# Substitutions in a minibinder against a Dehalococcoides sensory box protein

The starting design was a helical minibinder of 92 residues, modelled against a putative sensory box protein from Dehalococcoides mccartyi, possibly a single domain of it. All structures and binding outcomes here came from prediction rather than measurement.

Target sequence: MQEEQSHINTDKSANPPVLNDWATTLLDAAPIAFYLLDKDLRVIEANAKGIEFLGKKSRSEVINRNIMDVAPGIPPIHIHSYKQILKTGIPKICPSIKAWPTVGENRYINSIRFPVRDGLGIIVTDITDQYKLERELKKIKPSLKSWLQPM

Starting design: DTVDKFANLFKGMAKLLEEAENTGNKEIALLAEIAMTKMMMKVAIQIIKALISGEGEDDEDIEKKLEKIMEESKKKMEKLLKAAEKKEKKNQ

Predicted starting complex, target first:
């Protein structure tokens, strides 16, 4: 249950956070993109890295917009995955997927997708350098493959 | 402060990753980047669980899990760097 907040600068307070506030601060400090979507795939929350990853400059370009509008060209397979999780409630980890051009050419990401109440949480990490180096080394040392499996 | 504590742990991990990349050994650098990526995914999962309050665990348990994840990843990177050092001494 979310408490209704007064917006008289409580978000700017230096007060020690409740765990959720503390967790939110840590999430913004980490190089991880995070999105919270509602059941209609509208973005209701995104951290600074998430806005950056979409190539946007501010929250107003992302919040309350459909994910397909802020990430044009997103492959339908990912949209179907989001809808499937919303229907089934079963989380999905999608390692080493190729990102589409609007977020950068030849980029690779891990995508963790999970239900959050009646919405969808998404965590994205850019693993492009790791992916390219892994492929280079697999050509030389095939036995390294078992060590490089994603989590 | 808990935030400062974890920021310092993260800086320590970033320094170890830089040291691994500076060995010139691409295999060690790759393993260090994988360890860093795995740590970040585990941390993110625990932070998201704490944010939504959906797991029923208290705040102390989540903080403890984060510390364990980061310390285990730090130890793994330190082992990688020691292995790289020993290999270079053998090649002398």
């Amino acid at each position: 249950m979310q408490e209704e907040q007064s917006h008289i600068n409580t978000d700017k307070s230096a007060n020690p956070p409740v765990l959720n506030d503390w967790a939110t601060t840590l999430l913004d400090a980490a190089p991880i993109a995070f999105y919270l979507l509602d059941k209609d795939l509208r973005v209701i929350e995104a951290n600074a890295k998430g806005i950056e990853f979409l190539g946007k400059k501010s929250r107003s370009e992302v919040i309350n917009r459909n994910i397909m509008d802020v990430a044009p060209g997103i492959p339908p397979i990912h949209i179907h995955s989001y809808k499937q999780i919303l229907k089934t409630g079963i989380p999905k980890i999608c390692p080493s997927i190729k990102a589409w051009p609007t977020v950068g050419e030849n980029r690779y990401i891990n995508s963790i997708r999970f239900p959050v109440r009646d919405g969808l949480g998404i965590i994205v990490t850019d693993i492009t350098d790791q992916y390219k180096l892994e492929r280079e080394l697999k050509k030389i040392k095939p036995s390294l493959k078992s060590w490089l499996q994603p989590m | 402060d808990t935030v400062d504590k974890f920021a310092n742990l993260f800086k320590g991990m970033a320094k170890l990753l830089e040291e691994a990349e500076n060995t010139g050994n691409k295999e060690i650098a790759l393993l260090a980047e994988i360890a860093m990526t795995k740590m970040m995914m585990k941390v993110a999962i625990q932070i998201i669980k704490a944010l939504i309050s959906g797991e029923g665990e208290d705040d102390e348990d989540i903080e403890k899990k984060l510390e364990k994840i980061m310390e285990e990843s730090k130890k793994k990177m330190e082992k990688l760097l020691k292995a790289a050092e020993k290999k270079e001494k053998k090649n002398q």

The binder's second helix made most of the contacts. Its early turns, around L30, lay along the target helix that includes Q130, L133 and L137. Further on, binder M40, M41, A44, I47 and I48 covered a largely hydrophobic surface that included target L26, I32, I112, F114 and I123. The binder's first and third helices approached target W22.

## K to A at position 42

Binder K42, in the second helix, had no consistent contact with the target. The alanine mutant showed diminished predicted binding and could not be placed reliably on the target, so the starting design remained the running best. The contacts did not explain this loss.

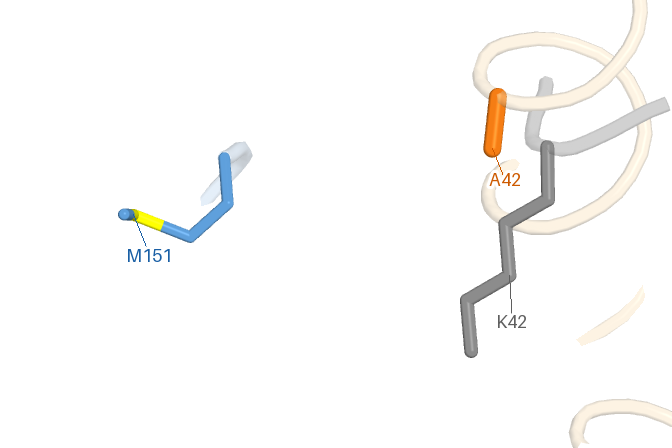
K to A at position 42 near target M151, with the old side chain gray, the new one orange and target residues blue. In every panel, a dashed line is a polar contact in that particular model; the description keeps to bonds found in a majority of the models.

## A to K at position 7 and D to M at position 58

Neither binder A7, in the first helix, nor D58, in the loop after the second, touched the target consistently. For this variant, the predicted strength of binding grew greatly, and both substitutions were carried forward.

K7 lay against target A29 and M58 against target W22, while binder F10 gained target A30. Methionine offers a tryptophan ring a flexible, nonpolar partner, and the lysine stem can also cover nonpolar surface. Either could have driven the gain.

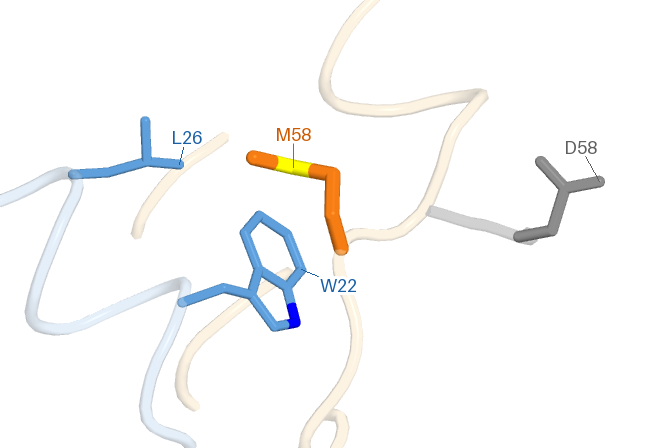
D to M at position 58 with target W22 and L26, the old binder overlaid on the new pose.

## V to G at position 3 and L to R at position 31

Binder V3 rested on target T25, and binder L31 on target W147. This design was predicted to be a much poorer binder, and it was dropped. No dependable binding arrangement emerged. Glycine removes a side chain and tends to loosen helices, while arginine puts charge at a hydrophobic contact, so both were plausible causes.

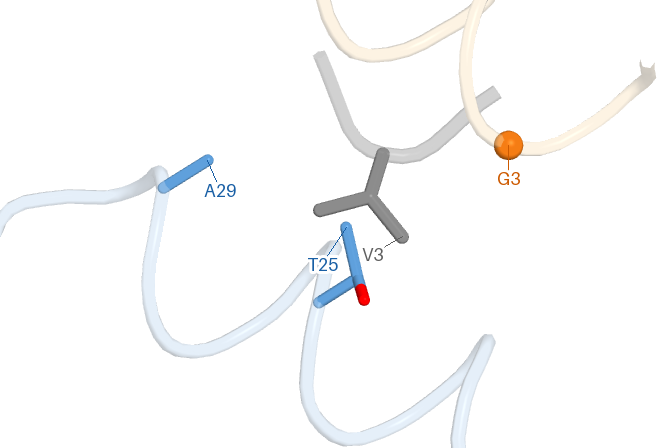
V to G at position 3 with target T25 and A29.

## L to F at position 30 and E to L at position 55

Binder L30 nestled among target L133, E134, L137 and L148, whereas loop residue E55 had no lasting contact. Computed affinity after these substitutions turned out far lower, and neither was kept. The binder's placement became uncertain. A rigid ring may have fitted poorly in the leucine's space, although the loop substitution could also have contributed.

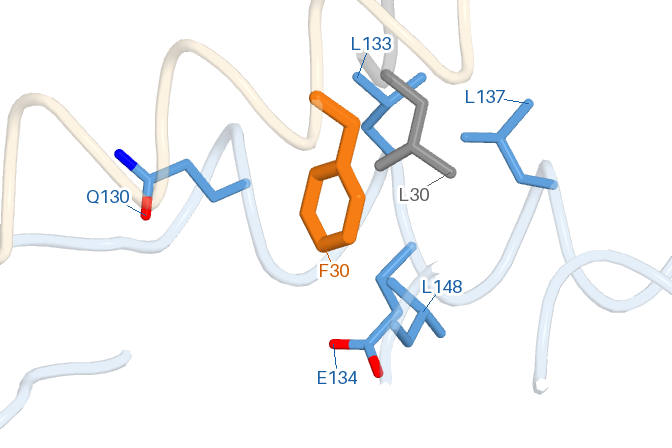
L to F at position 30 with target Q130, L133, E134, L137 and L148.

## L to K at position 31 and E to L at position 55

In the running best, binder L31 touched target W147 and binder E55 stayed clear of the interface. The binder carrying lysine and leucine at these sites fell far short of the running best in predicted binding.

K31 lost the tryptophan contact, and L55 made only a backbone hydrogen bond to target N20. Both designs with a positive charge at position 31 fared badly, but so did both with L55, leaving the cause unresolved.

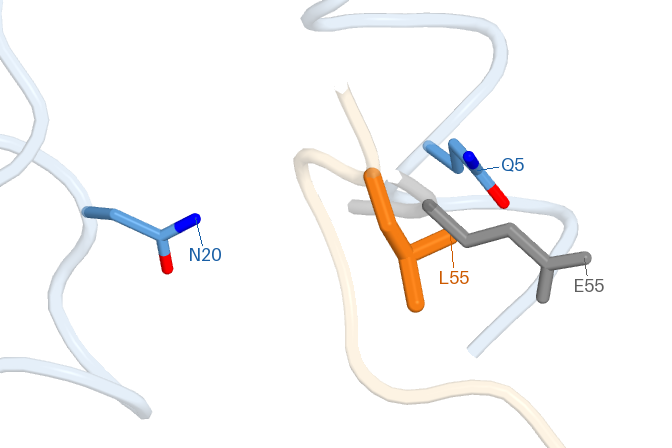
E to L at position 55 with target Q5 and N20.

## I to P at position 34 and M to L at position 41

Binder I34 leaned on target Q130, and binder M41 on the strand residues N110 and I112 of the target. The mutant's modelled binding was greatly diminished, with no reliable docking, and it was discarded. Proline lacks the amide hydrogen that a helix needs and may have distorted the main binding helix. The effect of L41 could not be separated.

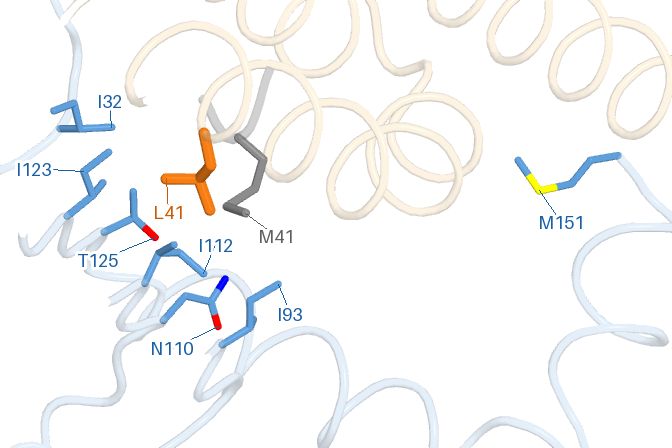
M to L at position 41 with target residues including I32, N110, I112 and I123.

## E to R at position 33 and I to F at position 48

Binder E33 touched target Q130 and D129, whose negative charge it shared. Binder I48 contacted target I112, F114 and I123. For this variant, the predicted strength of binding shrank, and the running best stood.

R33 formed a salt bridge with target D129, but F48 retained only target F114. Poorer packing by the ring may have outweighed the better charge pairing, though neither substitution was tested alone.

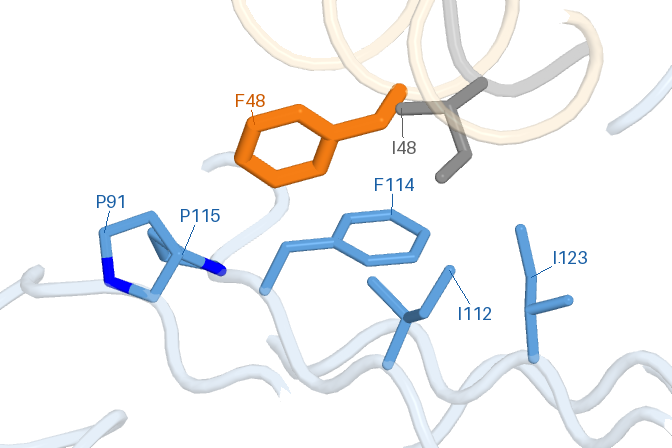
I to F at position 48 with target residues including I112, F114 and I123.

## T to N at position 37

Binder T37, midway along the second helix, hydrogen-bonded to target Q130. The asparagine design was predicted to be a better binder and became the running best.

N37 kept that hydrogen bond and also met target I127. Its slightly longer side chain probably filled more of the site while preserving the polar pairing.

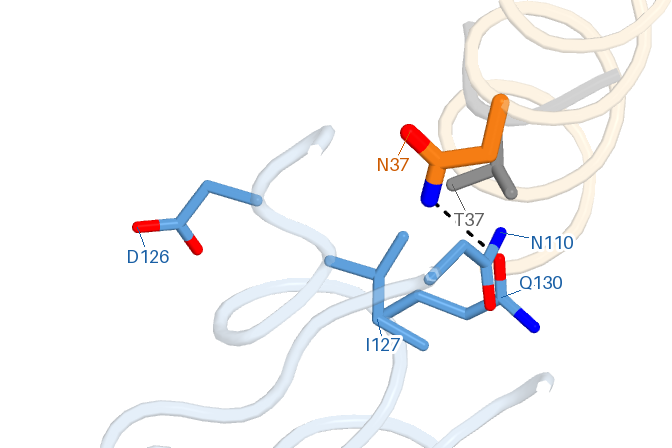
T to N at position 37 with target N110, D126, I127 and Q130.

## A to V at position 44

Binder A44 faced I123 on the target's sheet. Predicted affinity with valine turned out much lower, and the substitution was dropped.

V44 still touched target I123, but the binder shifted, so that its E33 lost target D129 and Q130 and its N37 lost target I127. The branched side chain was probably too bulky where the helix ran close to the sheet.

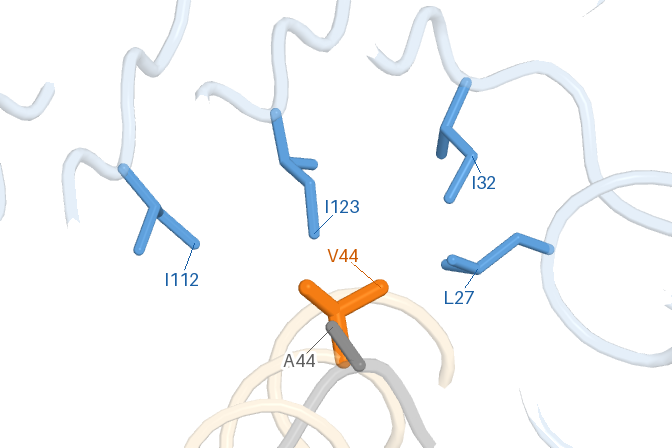
A to V at position 44 with target L27, I32, I112 and I123.

## E to H at position 33 and A to G at position 44

Binder E33 still sat beside target D129 and Q130, and binder A44 against target I123. The binder carrying histidine and glycine outperformed the running best in predicted binding, and both substitutions were carried forward.

H33 contacted target D129, Q130 and L133 without the charge repulsion. G44 only grazed target L27, I32 and I123, and binder F10 gained target L26. Relieved repulsion, extra room for the helix or both could account for the improvement.

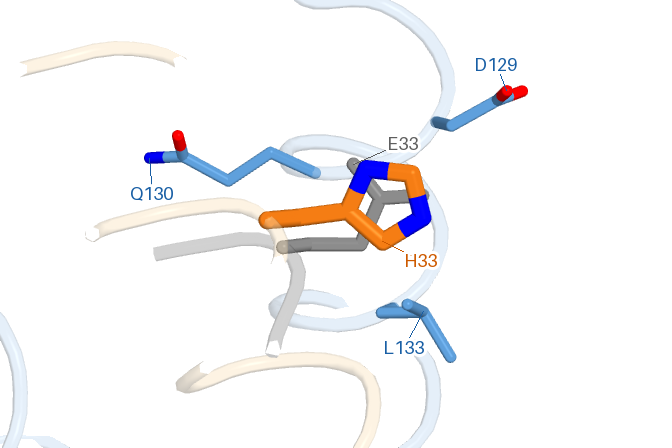
E to H at position 33 with target D129, Q130 and L133.

## L to H at position 30 and N to Y at position 37

Binder L30 now touched target Q130, L133, E134 and L137, while binder N37 met target I127 and hydrogen-bonded to Q130. The mutant's computed binding was sharply diminished, and it was not kept.

H30 retained only target E134 and L137. Y37 traded its former partners for target N110 and W147, hydrogen-bonding to N110, and the salt bridge from binder K26 to target E136 disappeared. Either ring may have loosened the hold on the target helix.

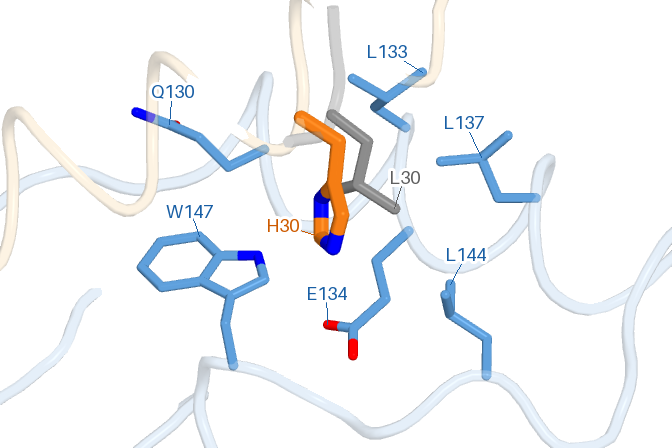
L to H at position 30 with target residues including Q130, L133, E134 and L137.

## K to W at position 26

Binder K26, early in the second helix, lay along target L133 and L137 and formed a salt bridge with target E136. For the tryptophan variant, the predicted strength of binding shrank greatly, leaving the running best unchanged.

W26 touched target E136 and I140, and the binder moved, with its F10 losing target L26. Lysine apparently suited this site because it combined a slim nonpolar stem with a complementary charge.

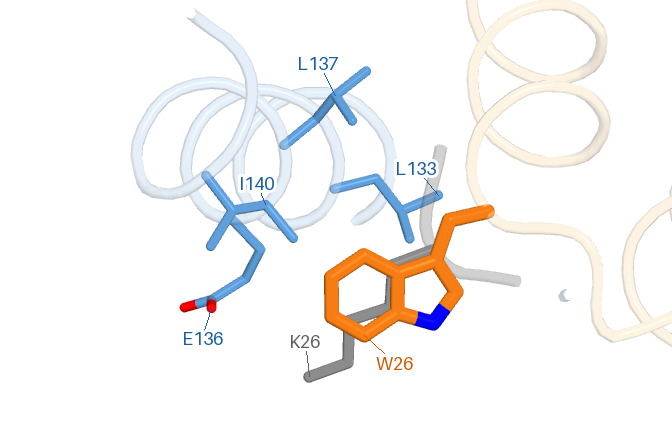
K to W at position 26 with target L133, E136, L137 and I140.

## E to H at position 57 and L to V at position 66

Binder E57, in the loop, brushed target W22, and binder L66, in the third helix, brushed target L26. This design was predicted to be a worse binder and was set aside.

H57 made only faint contact with target N20 and W22, and V66 had no steady partner. Elsewhere, binder F10 lost target L26 and binder V43 lost target I32, though other contacts formed. These mixed changes gave no clear explanation.

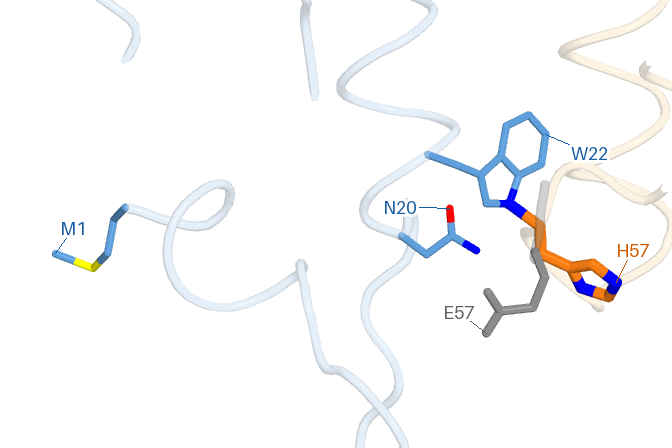
E to H at position 57 with target M1, N20 and W22.

## K to I at position 38 and I to E at position 47

Binder K38 had no regular partner on the target, whereas binder I47 was surrounded by target W22, A23, L26 and L27. Modelled affinity after these substitutions turned out far lower, and both were dropped. The complex could not be predicted with confidence. Burying a carboxylate in this hydrophobic patch was the likelier cause, although it was not isolated.

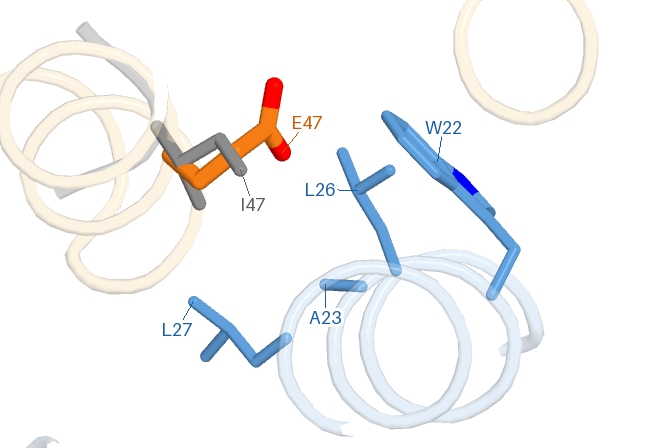
I to E at position 47 with target W22, A23, L26 and L27.

## M to F at position 41 and G to A at position 56

Binder M41 contacted target N110 and I112, and the backbone of binder G56 hydrogen-bonded to target N20 and W22. The binder carrying phenylalanine and alanine underperformed the running best in predicted binding and was not kept.

F41 held target I112 but exchanged N110 for I93, and A56 lost the hydrogen bonds. The loop may have needed glycine's backbone freedom, or the ring may have fitted the sheet less well than methionine.

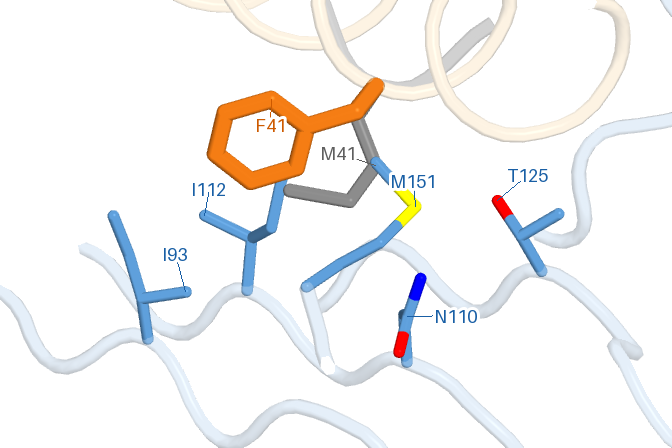
M to F at position 41 with target residues including I93, N110 and I112.

## The final design

The best design overall carried K7, H33, N37, G44 and M58. It was predicted to bind far better than the starting design, with a confidently modelled interface.

Final design: DTVDKFKNLFKGMAKLLEEAENTGNKEIALLAHIAMNKMMMKVGIQIIKALISGEGEMDEDIEKKLEKIMEESKKKMEKLLKAAEKKEKKNQ

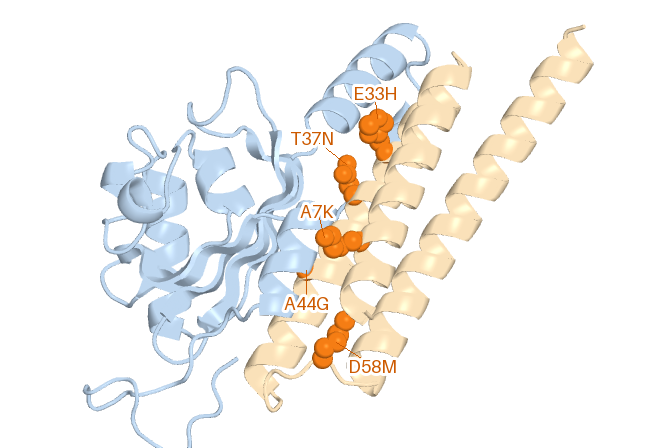
The final complex, with the target pale blue, the binder pale orange and side chains that differ from the start as orange spheres.

## What the predictions favor

The predictions favored a continuous second helix with a hydrophobic face. Binder M40, M41, I47, I48 and L51 covered the target's sheet and the region from V18 to I32, with a small residue, glycine or alanine, at binder position 44. Binder M58 and the backbone of G56 held target W22, while the binder's first helix covered target T25 to A30.

The target helix from D129 to L137 called for mixed chemistry: lysine at binder position 26, leucine at 30 and a compact hydrogen-bonding asparagine at 37. Histidine at 33 also appeared suitable, avoiding a negative charge beside target D129.

Single substitutions argued against valine at binder position 44, tryptophan at 26 and, for unclear reasons, alanine at 42. Paired substitutions argued more tentatively against rings at 30, 37, 41 and 48, charges at 31 and 47, proline within the second helix and replacement of G56.